The binder, an antibody Fv, covered a helix and adjoining strands of human U6 snRNA-associated Sm-like protein LSm5, where acidic side chains bordered a hydrophobic patch. All complexes were modeled and all outcomes predicted, not measured.

Target: AANATTNPSQLLPLELVDKCIGSRIHIVMKSDKEIVGTLLGFDDFVNMVLEDVTEFEITPEGRRITKLDQILLNGNNITMLVPGGEGPEV

Starting binder: VH: QVQLVQSGAEVKKPGSSVKVSCKASGGLFDYLSLHWVRQAPGQGLEYLGYIAIRDDETNYNEKFKGRVTITADKSTSTAYMELSSLRSEDTAVYYCARTYFKRFGNAFRYWGQGTMVTVSS VL: DVVMTQSPLSLPVTLGQPASISCRSSQSLVSSFGTRLLYWFQQRPGQSPRRLIYKASNRSSGVPDRFSGSGSGTDFTLKISRVEAEDVGVYYCMQALQLPLTFGQGTKLEIK

Structure prediction before any mutation:
């Protein structure tokens, strides 16, 4: 079956994402949120399981930071992946 | 906390079947693949196959195809391995291990404690 | 099936000395994007296997830095820079490039 898609997260070769398994990654969401965590695995649609997660949300009052143990991210909500990223800095 | 807890030791006669369970904790069971590996006394590790929970997809080592069945129950977060037509050569410790989805870059970070299956007359 | 061959199969080592274990595969374990799908496990007597190294050179969480993995293609090495009493056990390499997953025969590390 064909594997090319129009979703920006699905334009990445899946093997490049596969290289990130076990490493810190920085994920920019379509919303105003950014996620940094350790990538544990993903499927062909770039749905991802991450651990040791820090979530950054930009609000009118400033940056909100939330710590999470483990999350599942829907690939449709991702605009950009940055291997080894630290997240936004002030 | 992530754990894989397996069922207890079993003693079986040749020609019978055994079904070993592996209960996964720590959440996200639907997004795991559960793999089975065995180790005969004094021997190395031998791969049996896996089930990818979300897809209900199985893959079996051809050496065991026709005798091994791997299943899962999402409601109890438990995977099962059934081995039929048992022979004395099937005496081994059976381990479960897990991956996320069908990507093996982070393979086998967690293992079950093992289940001894003894096949004797 | 990818055949995994370890050497030595028995490795007596003096405490505090280095140890090195070789793993050779019957075909390259490097994906098209350069990922090396080779893993090392330690099995202490009476215990389940414990993952030491994933993707050839990455240490798992909680694994001491005296353990290191290296290699590419068909030749991979696990090194222990200074062997400690707790390192006694059997060490296995595994490939995850293709199914079925396959393991080396194991290397039994003993303190002499």
């Amino acid at each position: 079956a064909a594997n090319a898609t129009t979703n920006p997260s699905q334009l990445l070769p899946l093997e490049l994402v596969d290289k990130c398994i076990g490493s810190r990654i920085h994920i920019v969401m379509k919303s105003d949120k950014e996620i940094v965590g350790t990538l544990l695995g993903f499927d062909d649609f770039v749905n991802m399981v991450l651990e040791d997660v820090t979530e950054f949300e930009i609000t009118p009052e400033g940056r909100r930071i939330t710590k999470l143990d483990q999350i599942l991210l829907n690939g449709n909500n991702i605009t950009m992946l940055v291997p080894g990223g630290e997240g936004p800095e002030v | 906390q992530v754990q894989l807890v397996q069922s207890g030791a079993e003693v079986k006669k040749p020609g019978s079947s055994v079904k070993v369970s592996c209960k996964a904790s720590g959440g996200l069971f639907d997004y795991l693949s559960l793999h089975w590996v065995r180790q005969a006394p004094g021997q190395g590790l031998e791969y049996l196959g896996y089930i990818a929970i979300r897809d209900d997809e199985t893959n079996y080592n051809e050496k065991f195809k026709g005798r091994v069945t791997i299943t899962a129950d999402k409601s109890t977060s438990t995977a099962y391995m059934e081995l039929s037509s048992l022979r004395s050569e099937d005496t081994a410790v059976y381990y479960c291990a897990r991956t996320y989805f069908k990507r093996f870059g982070n393979a086998f970070r967690y293992w079950g404690q093992g289940t001894m299956v003894t096949v004797s007359s | 099936d990818v055949v995994m061959t370890q050497s030595p199969l028995s490795l007596p080592v003096t405490l505090g000395q280095p140890a090195s274990i070789s793993c050779r595969s019957s075909q390259s374990l490097v994906s098209s994007f350069g990922t090396r799908l080779l893993y090392w496990f330690q099995q202490r007597p009476g215990q389940s296997p414990r993952r030491l190294i994933y993707k050839a050179s990455n240490r798992s969480s909680g694994v001491p830095d005296r353990f290191s993995g290296s290699g590419s293609g068909t030749d991979f090495t696990l090194k222990i820079s200074r062997v400690e009493a707790e390192d006694v056990g059997v060490y296995y390499c595994m490939q995850a490039l293709q199914l079925p997953l396959t393991f080396g025969q194991g290397t039994k590390l003993e303190i002499k």

Numbering was sequential along each chain. Each candidate was built on and compared with the template, the best design so far.

Heavy-chain Ala52 to Ser and Arg54 to Lys, with light-chain Ser31 to Asp, produced looser predicted binding. Heavy-chain Lys54 kept the salt bridge to target Asp43, and the other sites made no steady contact, leaving the decline unexplained.

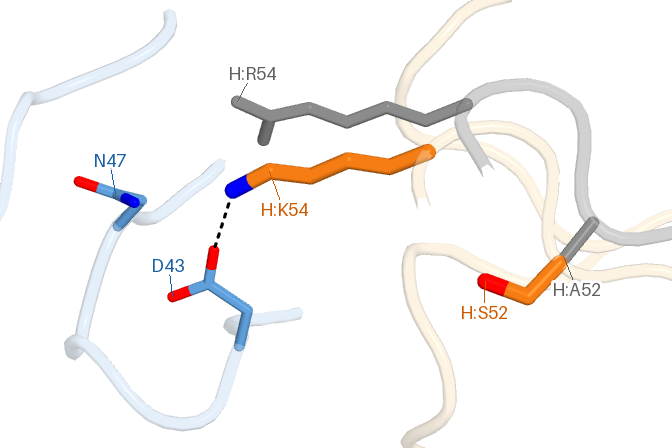
Heavy-chain Arg54 to Lys and Ala52 to Ser, with old side chains gray, new ones orange, and target Asp43 and Asn47 blue. Each close-up shows one of several predicted models, with close polar atoms joined by dashes; the text goes by what most predictions agree on, which may be fewer bonds.

With heavy-chain Phe101 to Leu and light-chain Phe33 to Tyr, the binder was predicted to bind far less readily. The heavy-chain ring had covered target Gly41, Phe42, Asp43 and Val49, and the light-chain ring target Glu15 and Leu16. Leucine may have filled the strand surface poorly, but the candidate could not be placed reliably.

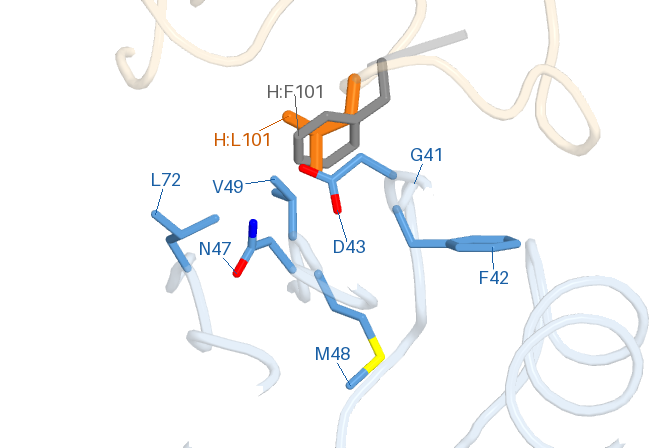
Heavy-chain Phe101 to Leu, with target Gly41, Phe42, Asp43 and Val49.

For heavy-chain Tyr100 to Asp and Arg109 to Lys, plus light-chain Phe33 to Val, predicted affinity was far lower. Heavy-chain Tyr100 had rested on target Leu40 and Val49, while heavy-chain Arg109 paired with target Glu51. No dependable complex emerged; putting a charge against hydrophobic residues was one plausible cause.

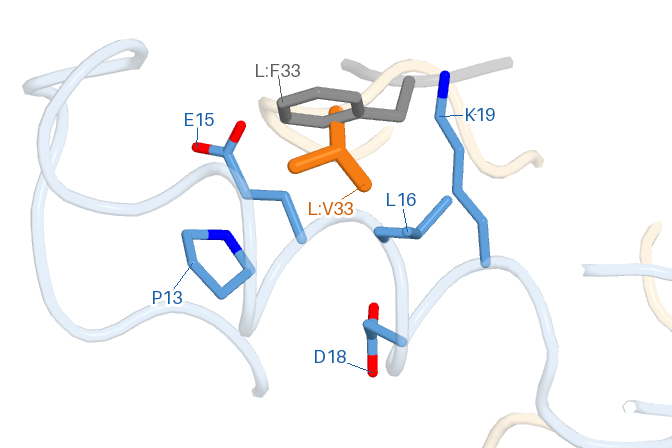
Light-chain Phe33 to Val, with target Glu15, Leu16 and Lys19.

When light-chain Phe33 to Leu and Leu97 to Thr were introduced, predicted binding held steady, and the template was kept. Light-chain Leu33 preserved the packing against target Glu15 and Leu16 and the backbone hydrogen bond to target Lys19, suggesting that the ring was dispensable. New hydrogen bonds to target Glu15 brought no evident benefit.

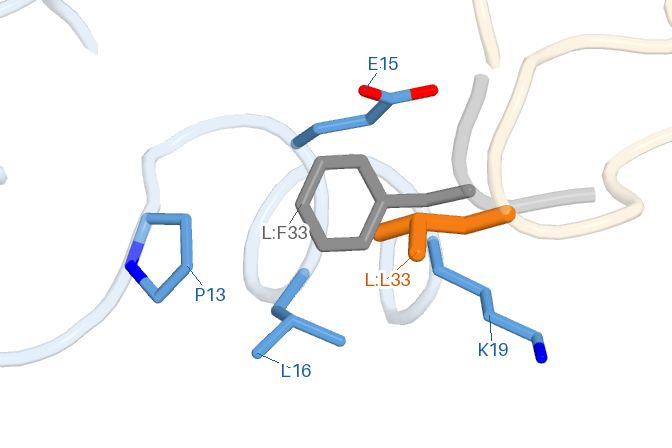
Light-chain Phe33 to Leu, with target Glu15, Leu16 and Lys19.

Light-chain Asn58 to Asp and Leu101 to Phe produced tighter predicted binding, and this candidate became the template. Neither site steadily touched the target, so the effect was probably indirect. Heavy-chain Asn106 gained a hydrogen bond to the target Leu40 backbone, while target Asp18 gained packing from light-chain Phe33 and a hydrogen bond from light-chain Thr35.

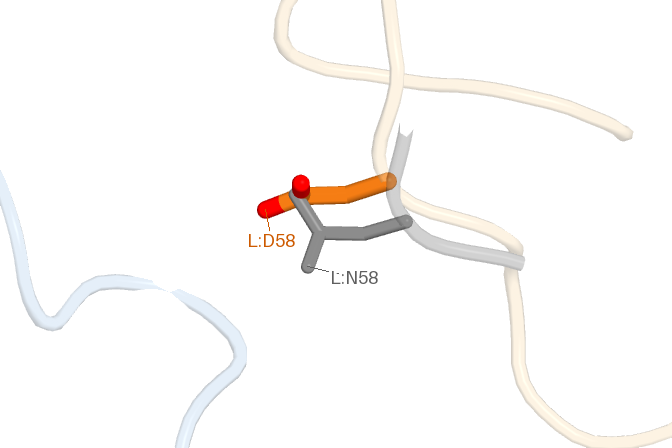
Light-chain Asn58 to Asp, with no target residue near enough to draw.

Carrying heavy-chain Phe101 to Met and Arg103 to Lys, with light-chain Phe33 to Asn, the binder was expected to bind less readily. Methionine lost the ring's contacts with target Gly41 and Val49, and lysine moved the salt bridge from target Asp44 to Asp18. Both newly acquired hydrogen bonds also disappeared, so several losses may have contributed.

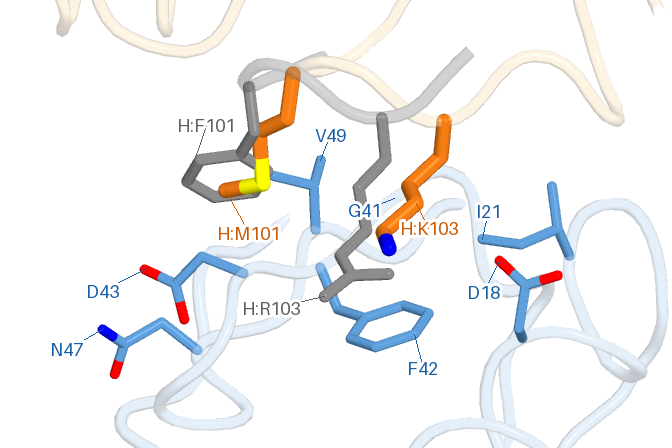
Heavy-chain Phe101 to Met and Arg103 to Lys, with target Asp18, Phe42 and Val49.

Computed affinity for heavy-chain Arg54 to Lys, Arg103 to Phe and Asn106 to Asp was far lower than the template's. The mutated sites lost, respectively, salt bridges to target Asp43 and Asp44 and the hydrogen bond to target Leu40. Added packing apparently could not replace charge pairing at this acidic edge.

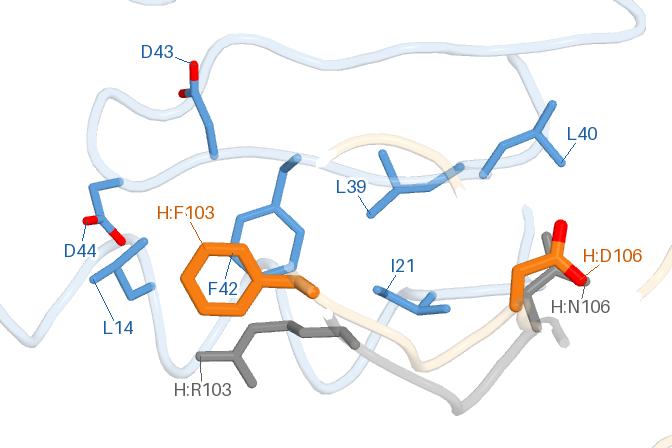
Heavy-chain Arg103 to Phe and Asn106 to Asp, with target Leu40, Phe42, Asp43 and Asp44.

When heavy-chain Tyr100 to Phe and Arg103 to Pro entered the template alongside light-chain Phe33 to Tyr, modeled binding declined. Both aromatic replacements kept their packing, although light-chain Tyr33 lacked the backbone bond to target Lys19. Proline, short and uncharged, gave up target Phe42 and Asp44, perhaps the greater cost.

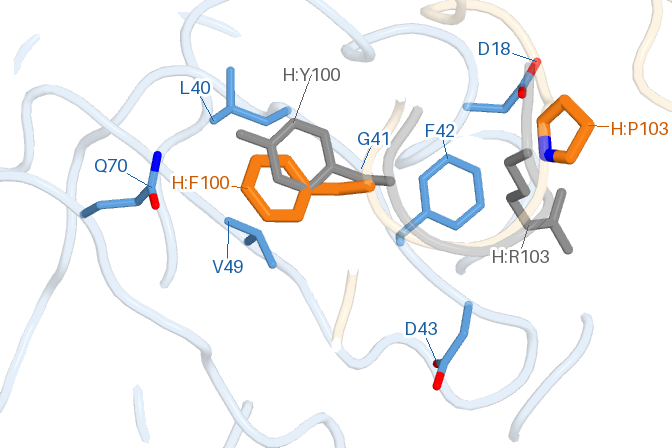
Heavy-chain Tyr100 to Phe and Arg103 to Pro, with target Leu40, Phe42, Val49 and Gln70.

Heavy-chain Leu28 to Glu and Arg103 to Ile, with light-chain Thr35 to Lys, produced far looser predicted binding. Heavy-chain Leu28 had lain against target Val49 and Gln70, where a carboxylate might fit poorly, and isoleucine could not form a salt bridge with target Asp44. The new arrangement was too uncertain to assign contacts.

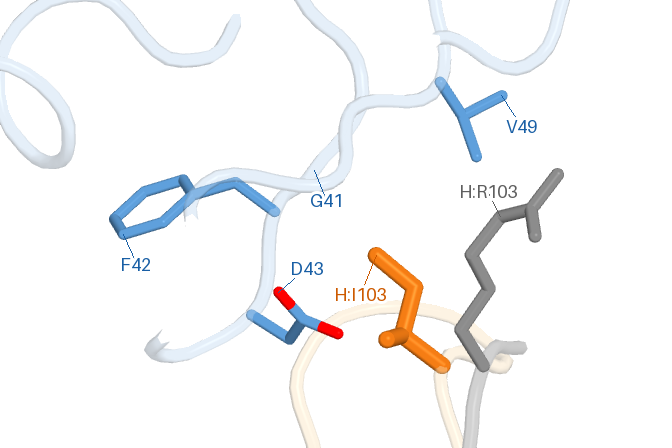
Heavy-chain Arg103 to Ile, with the old binder overlaid on the new pose and target Gly41, Phe42, Asp43 and Val49 drawn.

Given heavy-chain Tyr31 to Trp and light-chain Phe33 to Gln and Thr35 to Tyr, the binder was predicted to engage less readily. Tryptophan still touched target Leu72, and tyrosine kept the hydrogen bond to target Asp18. Glutamine bonded to target Glu15 but surrendered packing against Leu14 and Asp18, possibly a poor trade. Light-chain Lys55 also lost its bond to the target Lys19 backbone.

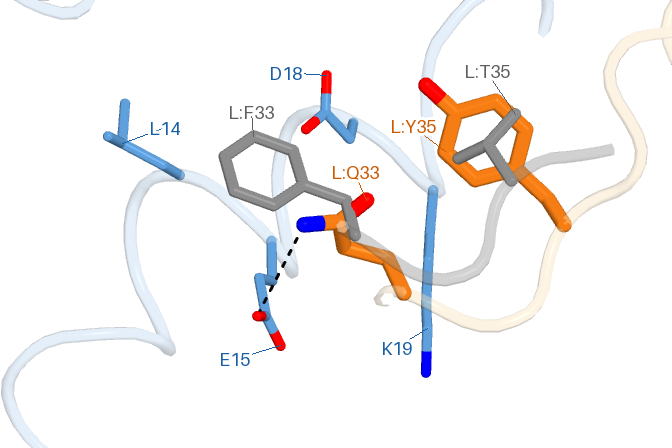
Light-chain Phe33 to Gln and Thr35 to Tyr, with target Leu14, Glu15, Asp18 and Lys19.

The candidate with heavy-chain Ile53 to Val and Phe104 to Trp, plus light-chain Phe33 to Leu, had higher predicted affinity and became the template. Only the leucine steadily touched the target, at Glu15 and Asp18. Elsewhere, heavy-chain Tyr100 gained a hydrogen bond to target Gln70, and light-chain Lys55 settled against target Ile21. The loops may have seated better, though no single mutation could be credited.

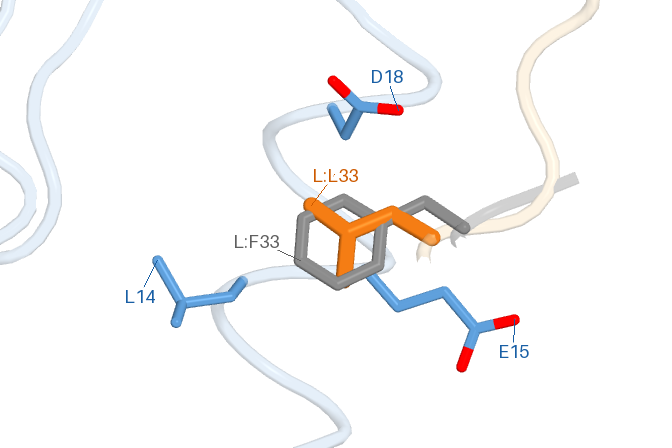
Light-chain Phe33 to Leu, with target Leu14, Glu15 and Asp18.

When heavy-chain Gly27 to Asn and Phe101 to Asn were introduced with light-chain Lys55 to Phe, predicted binding fell sharply. No trustworthy placement resulted. The candidate lacked both the ring that covered the strands and the amine that bonded to the backbone of target Lys19 and Ile21, and either loss could have mattered.

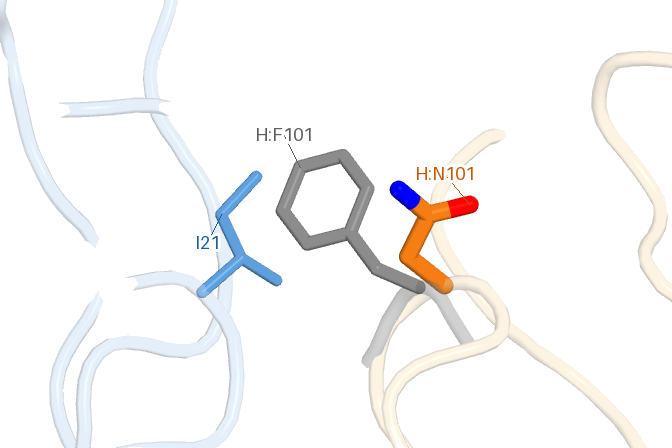
Heavy-chain Phe101 to Asn, with the old binder overlaid on the new pose and target Ile21 drawn.

Heavy-chain Leu34 to Ile, with light-chain Arg36 to Thr and Leu97 to Thr, produced slightly tighter predicted binding, and all three were carried forward. None of these sites made steady target contact before or after, so contacts did not explain the gain.

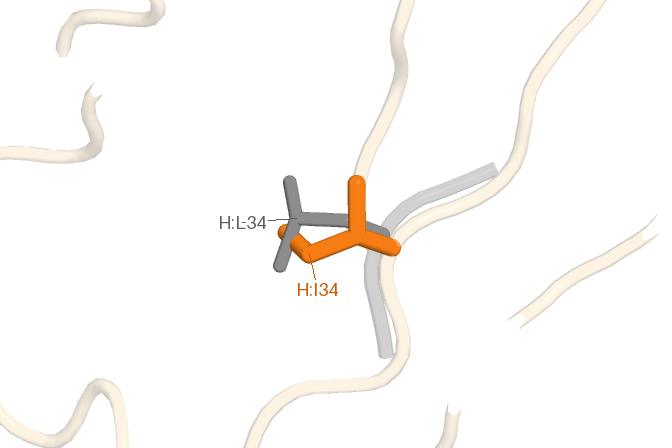
Heavy-chain Leu34 to Ile, with no target residue near enough to draw.

With heavy-chain Arg103 to Gln and light-chain Thr35 to Tyr, the binder was expected to bind far less readily. Neutral glutamine touched target Ile21 and Gly41 instead of Phe42 and Asp44. The new tyrosine kept the bond to target Asp18, but light-chain Tyr54 let go of target Gly22. The missing salt bridge and the added bulk may both have contributed.

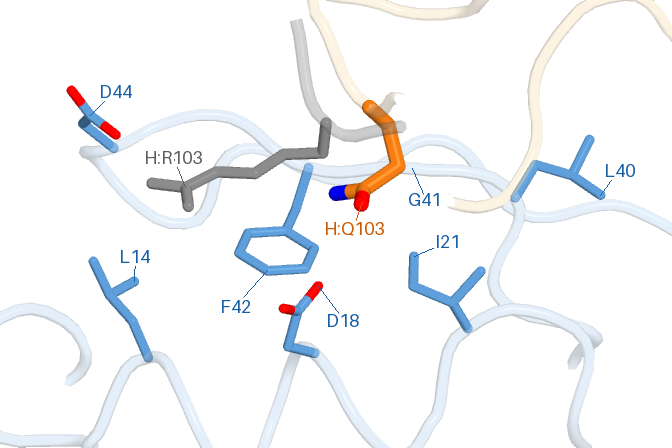
Heavy-chain Arg103 to Gln, with target Ile21, Gly41, Phe42 and Asp44.

The best design combined heavy-chain Leu34 to Ile, Ile53 to Val and Phe104 to Trp with light-chain Phe33 to Leu, Arg36 to Thr, Asn58 to Asp, Leu97 to Thr and Leu101 to Phe. Its predicted binding was far better than the starting binder's, with moderate confidence in the interface.

Final binder: VH: QVQLVQSGAEVKKPGSSVKVSCKASGGLFDYLSIHWVRQAPGQGLEYLGYIAVRDDETNYNEKFKGRVTITADKSTSTAYMELSSLRSEDTAVYYCARTYFKRWGNAFRYWGQGTMVTVSS VL: DVVMTQSPLSLPVTLGQPASISCRSSQSLVSSLGTTLLYWFQQRPGQSPRRLIYKASDRSSGVPDRFSGSGSGTDFTLKISRVEAEDVGVYYCMQATQLPFTFGQGTKLEIK

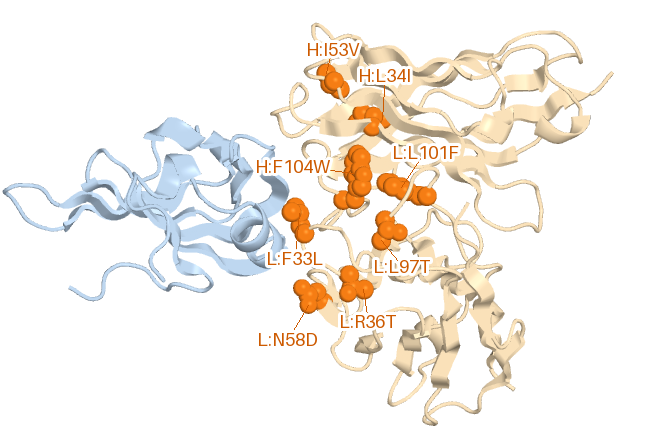
The final complex, with the target pale blue, the binder pale orange and mutated side chains as orange spheres.

Overall, the predictions favored hydrophobic cover of the target strands by heavy-chain Leu28 and aromatic Tyr31, Tyr100 and Phe101, bordered by heavy-chain Arg54, Arg103 and Arg109 pairing with target Asp43, Asp44 and Glu51. Hydrogen-bond donors at heavy-chain Asn106 and light-chain Tyr54 and Lys55 held the target backbone. Along the helix, the models favored leucine or phenylalanine at light-chain position 33 and small, polar light-chain Thr35. Improved candidates mostly altered residues outside the interface. Although mutations were never tested singly, the predictions argued against replacing heavy-chain Phe101 or Arg103, or placing acidic side chains on the hydrophobic patch.